Target, a nucleotidyltransferase domain-containing protein from Cyanophyceae, or possibly one domain of it: MLKNIKLPMVEIAQFCQRWNLTEFALFGSVLRDDFCSDSSDIDVMIQFHPDAYAAFKGLDYFGALDQMEAELKSLFARDVDIIVRSSIEKSPNYLRRREILSTAKVIYDSSGSSRSV

Starting nanobody (VHH), numbered sequentially along the chain: DVQLVESGGGVVQPGGSLRLSCVASGYTVSDWITGWYRQAPGKEREKVAHIEPDGGTHYADSAKGRFTISRDESKNTVYLQMNSLRPEDTAAYYCRALEVEYFQSYWGQGTLVTVSS

Here is the predicted structure of the unmutated complex.
Amino acid sequence: MLKNIKLPMVEIAQFCQRWNLTEFALFGSVLRDDFCSDSSDIDVMIQFHPDAYAAFKGLDYFGALDQMEAELKSLFARDVDIIVRSSIEKSPNYLRRREILSTAKVIYDSSGSSRSV
Amino acid sequence: DVQLVESGGGVVQPGGSLRLSCVASGYTVSDWITGWYRQAPGKEREKVAHIEPDGGTHYADSAKGRFTISRDESKNTVYLQMNSLRPEDTAAYYCRALEVEYFQSYWGQGTLVTVSS
Repeated sequence: MLKNIKLPMVEIAQFCQRWNLTEFALFGSVLRDDFCSDSSDIDVMIQFHPDAYAAFKGLDYFGALDQMEAELKSLFARDVDIIVRSSIEKSPNYLRRREILSTAKVIYDSSGSSRSV
Repeated sequence: DVQLVESGGGVVQPGGSLRLSCVASGYTVSDWITGWYRQAPGKEREKVAHIEPDGGTHYADSAKGRFTISRDESKNTVYLQMNSLRPEDTAAYYCRALEVEYFQSYWGQGTLVTVSS
């Protein structure tokens, strides 16, 4: 359980299943003392199942991204910034890559486990 | 690193025109999806237009017939030509790029457009 927010774990798992995600993690200020509960965005790292891109066939990719952000905004009652694990893993920005990957807190994974804190 | 720098905003009278520019670095504009979003004060951010790698263009209903998205690959720049501007077009305009392979997006800092007499 994070000190800065209460997590809607059932709704997060449903979100991950709808979008065929293998991972959902939080990072950034939501994990730290400098989080502003009335103004800070939530930073989320996700990973898609390899088949998820096939499910976007015929979809507007920005439309899909907008829909995901809208759903997460409803769940967290604030704006959510999404990054993708595989994209950050290839990032040339070593310090940012290391910070995110070493500090992110995985709260859903493809084993169907919700990782309670 | 990916960077998007918007310019071309300003104050214009109703019926006027502006061209916004988004200079991209860290990717080639013909390889990714690039689009324009806007956010009026107190409103949700909304997509205005985007251009796909193959050159296909897409517009929100509020933009159709008045706005044109285009790109110049030699300058690695995406444009939004805005004609017949209305007071309701007043907003901060943001460039957004999507790396399709990894479903990762990036935002610019925004440029302000004000339509008023």

All structures and binding outcomes described here were computed, not measured.

## Candidate 1: Phe103 to Gln

The starting nanobody served as the reference. Its Phe103, in CDR3, lay against the target's Phe48, Phe56, Tyr61, Ala64 and Leu65, and was replaced with Gln. Computed binding went down sharply, and the candidate could not be placed on the target with confidence. A polar amide probably made a poor substitute for a ring among such nonpolar neighbors.

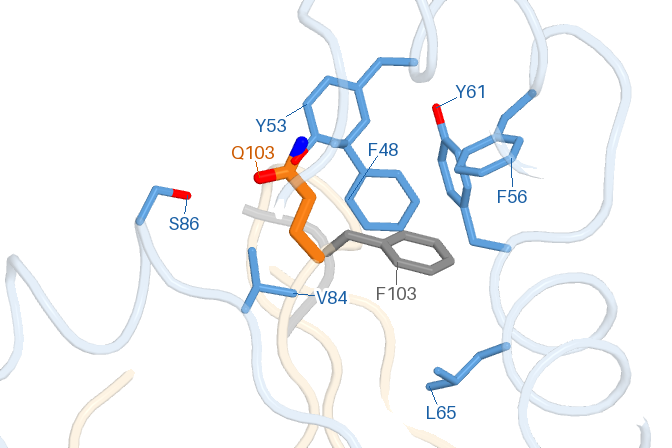
Phe103 to Gln, laid onto the reference pose near target Phe48, Phe56, Tyr61 and Leu65, with the old side chain gray, the new one orange and target residues blue. Each close-up shows one of several predicted models, with close polar atoms joined by dashes; the discussion ignores those that don't recur across predictions.

## Candidate 2: Glu99 to Arg, Tyr102 to Phe

Both replacements fell in CDR3, where Glu99 formed a salt bridge with target Lys90 and Tyr102 rested on target Ser86, Ser87 and Lys90. The pair ranked lower than the reference in the prediction, with no reliable pose. Arg may have turned an attraction to Lys90 into repulsion, while Phe lacked a hydroxyl suited to a polar surface. Their effects could not be separated.

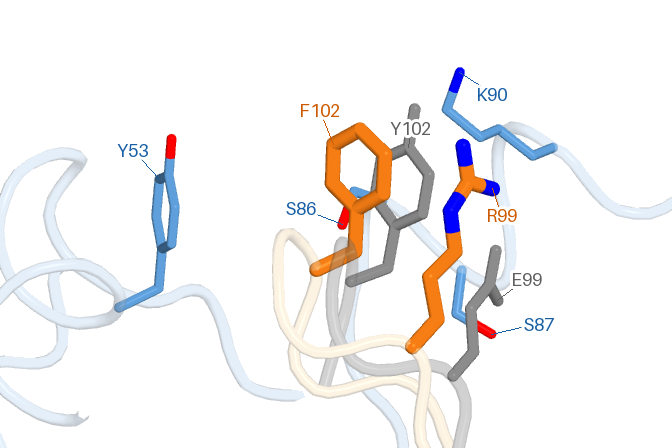
Glu99 to Arg and Tyr102 to Phe, with target Ser86, Ser87 and Lys90.

## Candidate 3: Tyr102 to Ala

Here the binder's Tyr102 alone was replaced, removing the ring that covered target Ser86, Ser87 and Lys90. The change was computed to be unfavorable. The binding geometry became uncertain, plausibly because a methyl group could not span the surface that the ring had covered.

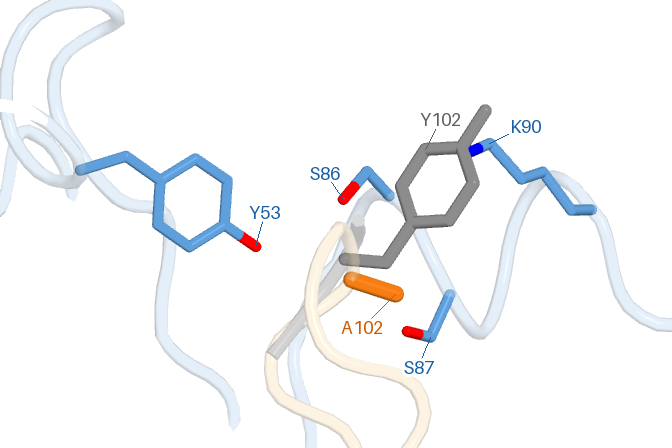
Tyr102 to Ala beside target Tyr53, Ser86, Ser87 and Lys90.

## Candidate 4: Arg96 to Tyr

Arg96, at the start of CDR3, leaned on target Phe62 and Leu65 and formed salt bridges with target Asp66 and Glu69. With Tyr in its place, the candidate came out far behind in the prediction. No dependable pose emerged. Tyr offered a surface for packing, but presumably left the acidic residues without their positive partner.

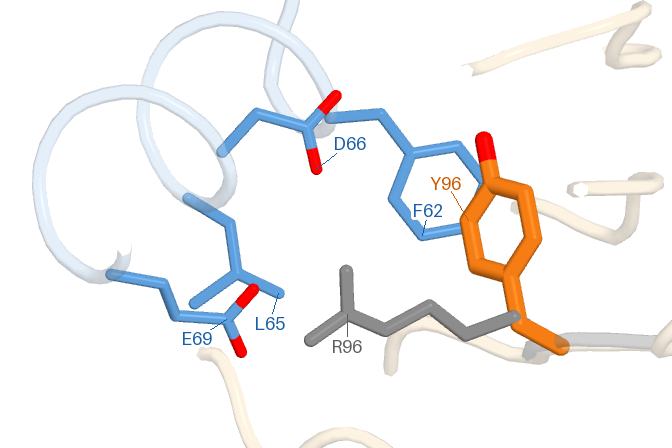
Arg96 to Tyr on the reference pose, with target Phe62, Leu65, Asp66 and Glu69.

## Candidate 5: Tyr106 to Glu

Tyr106, at the end of CDR3, only grazed target Ser87. Its replacement with Glu scored far below the reference in computed binding and left the pose unresolved. So light a contact did not explain the size of the loss, although the ring may have helped support the loop.

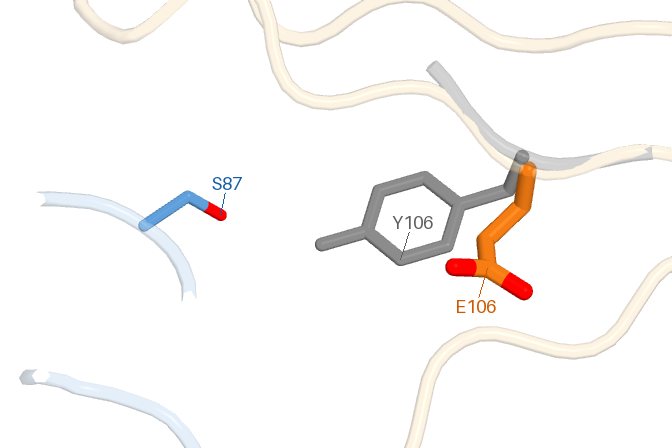
Tyr106 to Glu on the reference pose, near target Ser87.

## Candidate 6: Gln104 to Trp

In CDR3, Gln104 made a hydrogen bond to the backbone of target Val84, in a strand, and lay against target Ser87. Trp at this position was computed to be strongly unfavorable, and no trustworthy complex was obtained. The bulky indole probably could not reproduce the bond made by a slender, flexible amide.

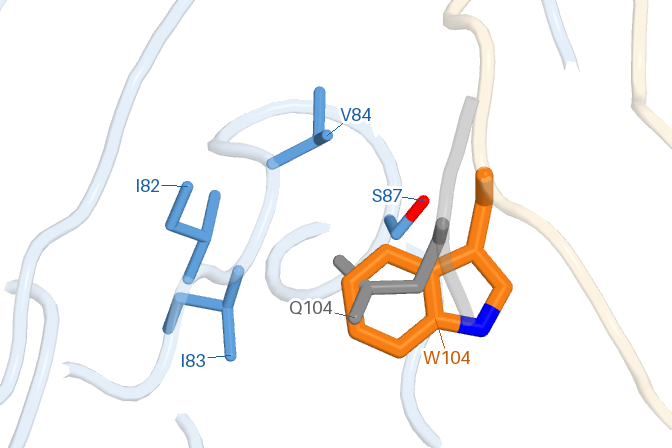
Gln104 to Trp beside target Ile82, Ile83, Val84 and Ser87.

## Candidate 7: Gln104 to Phe

The binder's Gln104, with its bond to the target's Val84 backbone and its contact with Ser87, was next replaced with Phe. Predicted binding went down steeply, again without a settled pose. The Phe side chain could not make a conventional hydrogen bond. Together, the two aromatic replacements suggested that added surface did not compensate for a well-placed polar group.

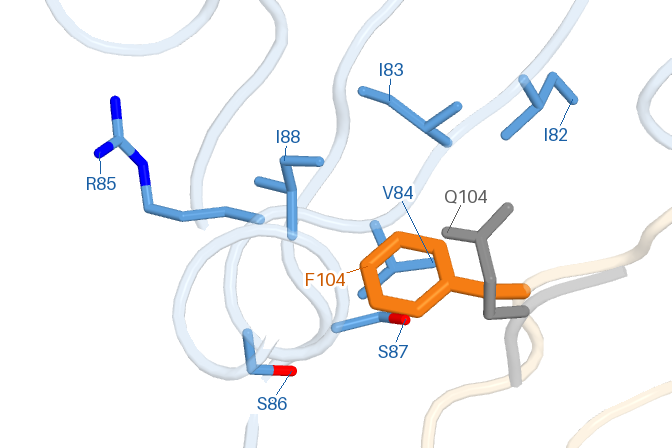
Gln104 to Phe on the reference pose, along target residues Ile82 to Ile88.

## Candidate 8: Ile33 to Pro, Glu99 to Arg

Ile33 in CDR1 touched target Tyr61 and Phe62, while Glu99 in CDR3 paired with target Lys90. Replacing them with Pro and Arg gave a candidate that came out behind in the prediction, its placement uncertain. Arg99 had now appeared in two lower-ranking pairs, consistent with repulsion from Lys90, but neither pair isolated it.

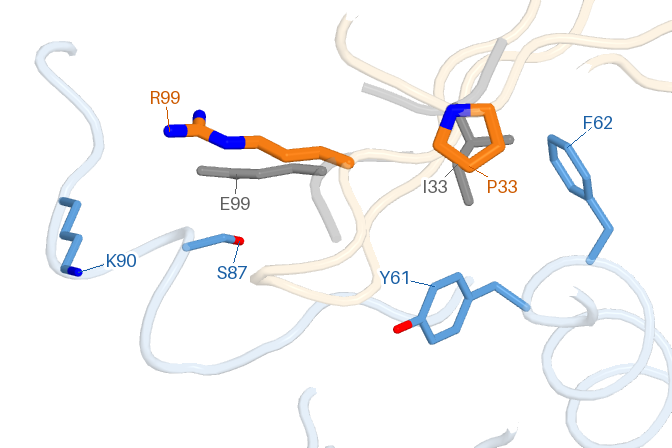
Ile33 to Pro and Glu99 to Arg, with target Tyr61, Phe62, Ser87 and Lys90.

## Candidate 9: Arg96 to Lys

Lys kept the positive charge with which the binder's Arg96 engaged target Asp66 and Glu69 while lying along Phe62 and Leu65. The candidate ranked far lower in computed binding and had no convincing pose. Charge alone was apparently insufficient. The broad, flat guanidinium group of Arg could share hydrogen bonds between carboxylates in a way that the shorter Lys probably could not.

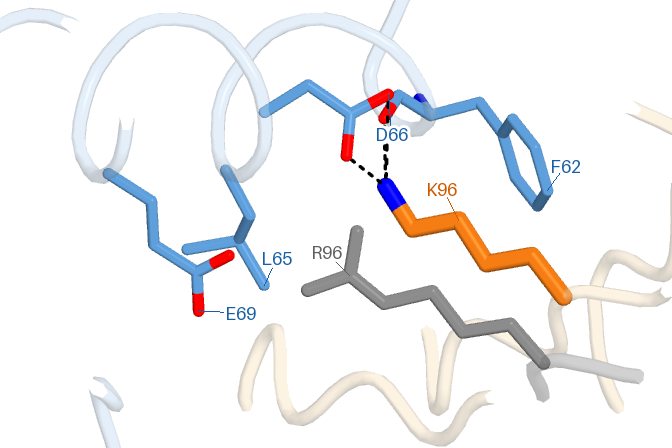
Arg96 to Lys, with target Phe62, Leu65, Asp66 and Glu69.

## Candidate 10: Leu98 to Ile

Leu98 in CDR3 sat against target Tyr61 and Phe62 and was exchanged for its isomer, Ile. Computed binding went up, and this candidate became the reference. Ile98 kept those aromatic contacts and also reached target Leu65. Branching closer to the backbone seemed to fit this helical surface better, with no change in size or nonpolar character.

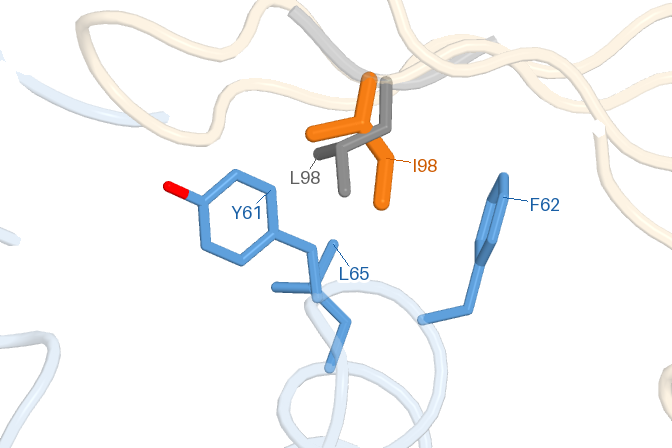
Leu98 to Ile against target Tyr61, Phe62 and Leu65.

## Candidate 11: Arg96 to Val, Phe103 to Tyr

In the Ile98 reference, Arg96 still contacted target Phe62 and Leu65 and paired with Asp66 and Glu69, while Phe103 met target Phe48, Phe56 and Tyr61. Replacing these CDR3 residues with Val and Tyr was computed to be highly unfavorable. The complex could not be modelled reliably. Given the earlier results at position 96, losing Arg might have sufficed, so the effect of the added hydroxyl at 103 remained unknown.

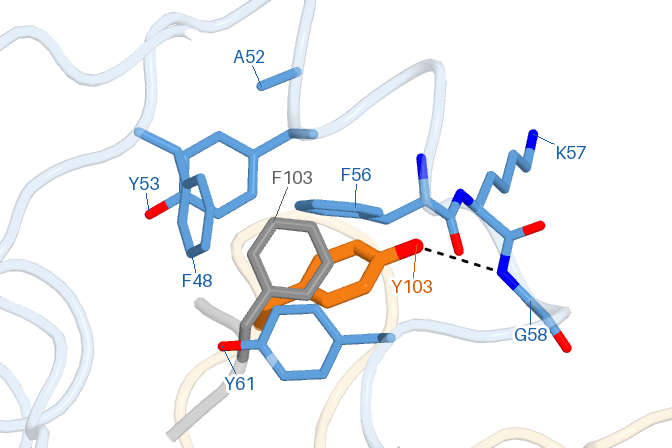
Phe103 to Tyr near target Phe48, Tyr53, Phe56 and Tyr61.

## Candidate 12: Pro53 to Arg

Pro53 in CDR2 had no persistent contact with the target and was replaced with Arg. This candidate scored above the reference in the prediction and took its place. Arg53 made no lasting contact either, but elsewhere the binder's Glu99 gained a hydrogen bond to target Ser87. The contacts offered no direct explanation; a shift in loop conformation or overall charge was possible.

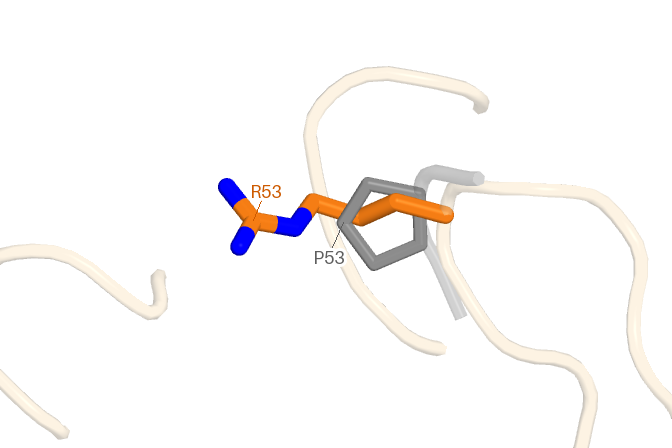
Pro53 to Arg, with no target residue close enough to be drawn.

## Candidate 13: Ile98 to Trp

The reference now carried Arg53 and Ile98. Ile98, nestled against target Tyr61, Phe62 and Leu65, was replaced with Trp. The prediction put this candidate far behind, with no well-defined pose. Since both Leu and Ile had fitted, the indole was probably too large for the space.

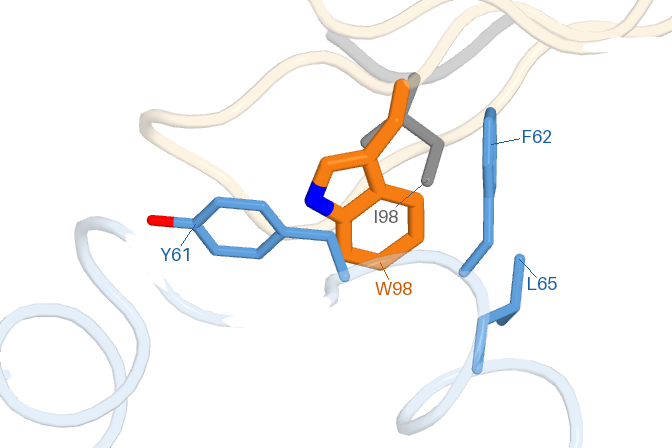
Ile98 to Trp, with target Tyr61, Phe62 and Leu65.

## Candidate 14: Gly35 to Phe

Gly35, at the end of CDR1, just brushed target Phe62. When it became Phe, computed binding went down heavily and the pose was no longer secure. The absence of a side chain may have been what left room for the target's ring, or for neighboring binder residues.

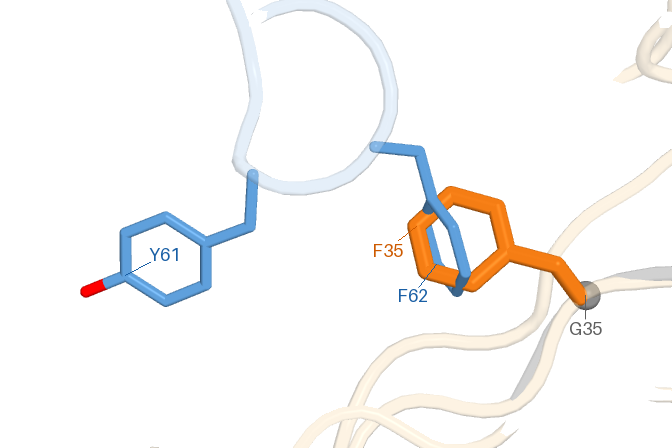
Gly35 to Phe on the reference pose, near target Tyr61 and Phe62.

## Candidate 15: Ile33 to Pro, Phe103 to Leu

Ile33 in CDR1, which touched target Tyr61 and Phe62, became Pro. Phe103 in CDR3, which met target Phe48, Phe56, Tyr61, Ala64 and Leu65, became Leu. The candidate came out ahead in the prediction and became the reference, with Arg53 and Ile98 retained.

Pro33 contacted only target Phe62. Leu103 kept target Phe48, Phe56 and Tyr61, lost Ala64 and Leu65, and gained Tyr53. Unlike Gln, Leu preserved the nonpolar character of position 103, and Pro may have stiffened CDR1, but neither replacement could be credited alone.

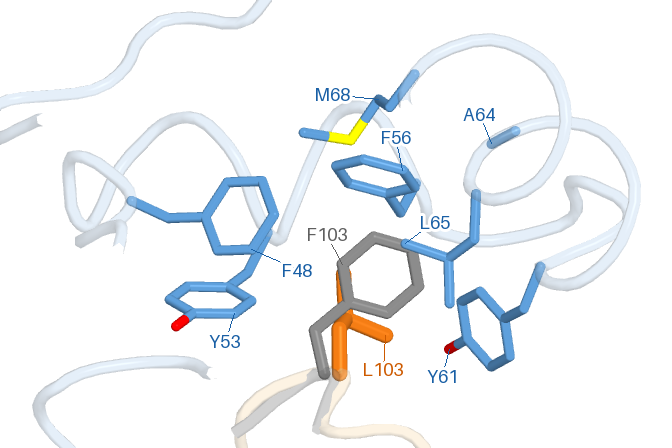
Phe103 to Leu among target Phe48, Tyr53, Phe56, Tyr61, Ala64 and Leu65.

## Candidate 16: Gly35 to Asp

The binder's Gly35, still in faint contact with target Phe62, was replaced with Asp. In computed binding the candidate ranked far lower, and its position on the target was indeterminate. Burying a carboxylate beside a nonpolar ring would likely be costly. With Phe also disfavored here, lack of room was the simplest shared explanation.

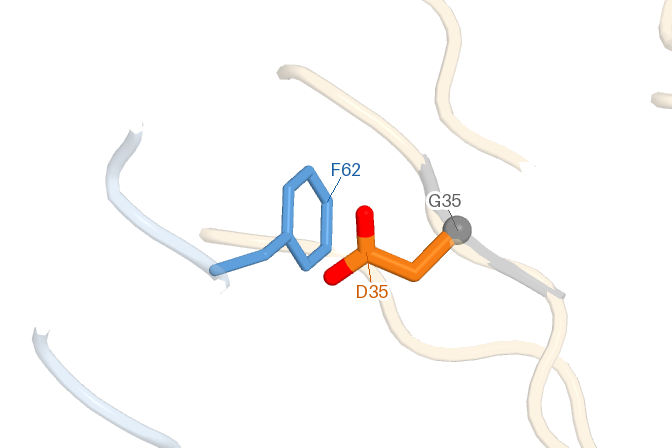
Gly35 to Asp on the reference pose, beside target Phe62.

## Candidate 17: Arg96 to Gln

Gln offered a neutral, hydrogen-bonding side chain in place of the binder's Arg96, which lay on target Phe62 and Leu65 and paired with Asp66 and Glu69. It scored far below the reference in the prediction and yielded no credible pose. As with the other replacements here, the likely cause was losing Arg's combination of reach, charge and shape.

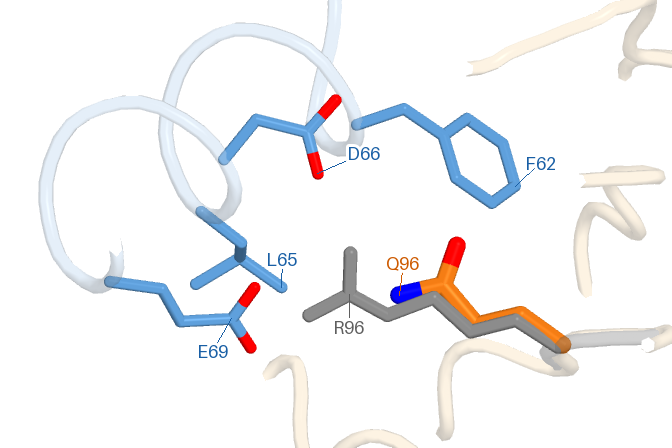
Arg96 to Gln on the reference pose, with target Phe62, Leu65, Asp66 and Glu69.

## Candidate 18: Glu101 to Tyr, Tyr102 to Ser

In CDR3, Glu101 skimmed target Tyr53, and Tyr102 covered target Ser86, Ser87 and Lys90. Replacing them with Tyr and Ser was computed to be very unfavorable, leaving the pose in doubt. A ring at 101 apparently did not substitute for one at 102. This agreed with the Ala102 result, though Tyr101 may have carried its own cost.

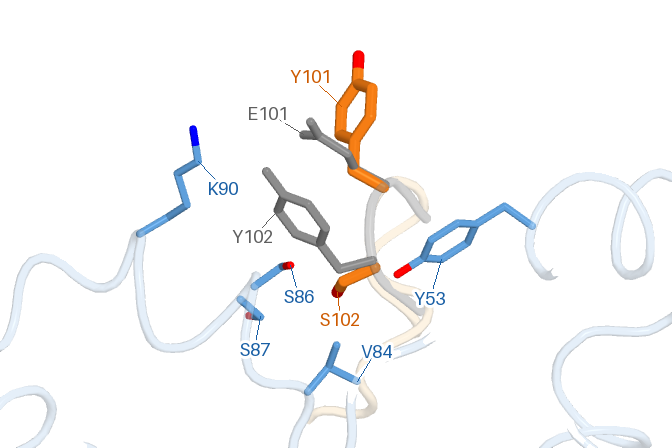
Glu101 to Tyr and Tyr102 to Ser on the reference pose, with target Tyr53, Ser86, Ser87 and Lys90.

## The final design

Candidate 15 was the best overall, carrying Ile33 to Pro, Pro53 to Arg, Leu98 to Ile and Phe103 to Leu. It ranked far higher than the starting nanobody in predicted binding, and its interface was modelled with confidence.

Final sequence: DVQLVESGGGVVQPGGSLRLSCVASGYTVSDWPTGWYRQAPGKEREKVAHIERDGGTHYADSAKGRFTISRDESKNTVYLQMNSLRPEDTAAYYCRAIEVEYLQSYWGQGTLVTVSS

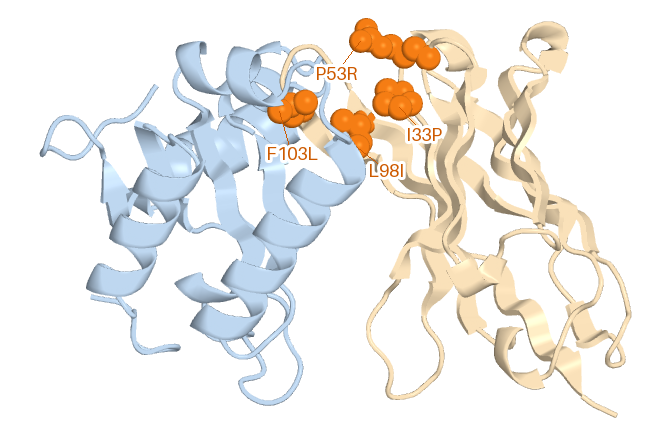
The final complex, with the target pale blue, the binder pale orange and side chains that differ from the start as orange spheres.

## What this target wants

The predictions favored compact nonpolar side chains against the target's aromatic surface. Binder Ile98 fitted target Tyr61, Phe62 and Leu65, while binder Leu103, introduced together with Pro33, met target Phe48, Tyr53, Phe56 and Tyr61. Binder Pro33, Tyr37, Lys47 and His50 also surrounded target Phe62, with Gly35 apparently leaving necessary room, and binder Val100 rested on target Tyr61.

Around this core, they favored specific partners: binder Arg96 for target Asp66 and Glu69, Gln104 for the target's Val84 backbone, and the Tyr102 ring over target Ser86, Ser87 and Lys90. Binder Tyr106 ended up hydrogen-bonded to target Ser87, and Arg53 was favored without a steady contact.

The framework contributed through binder Tyr37, hydrogen-bonded to target Asp66, and through salt bridges from binder Glu44 and Lys47 to target Lys73 and Asp60, respectively. These positions were never varied. Like charges also remained close, with binder Glu44 near target Asp79 and binder Glu52 near target Asp60, at an untested cost.

On the binder, the predictions disfavored every tested replacement of Arg96, even Lys, along with Phe or Asp at 35, Trp at 98, Gln at 103, aromatic rings at 104, small residues at 102 and Glu at 106. Arg at 99 was suspect, though only tested in pairs. Overall, they favored refining the shape of the nonpolar contacts while preserving the polar ones around them.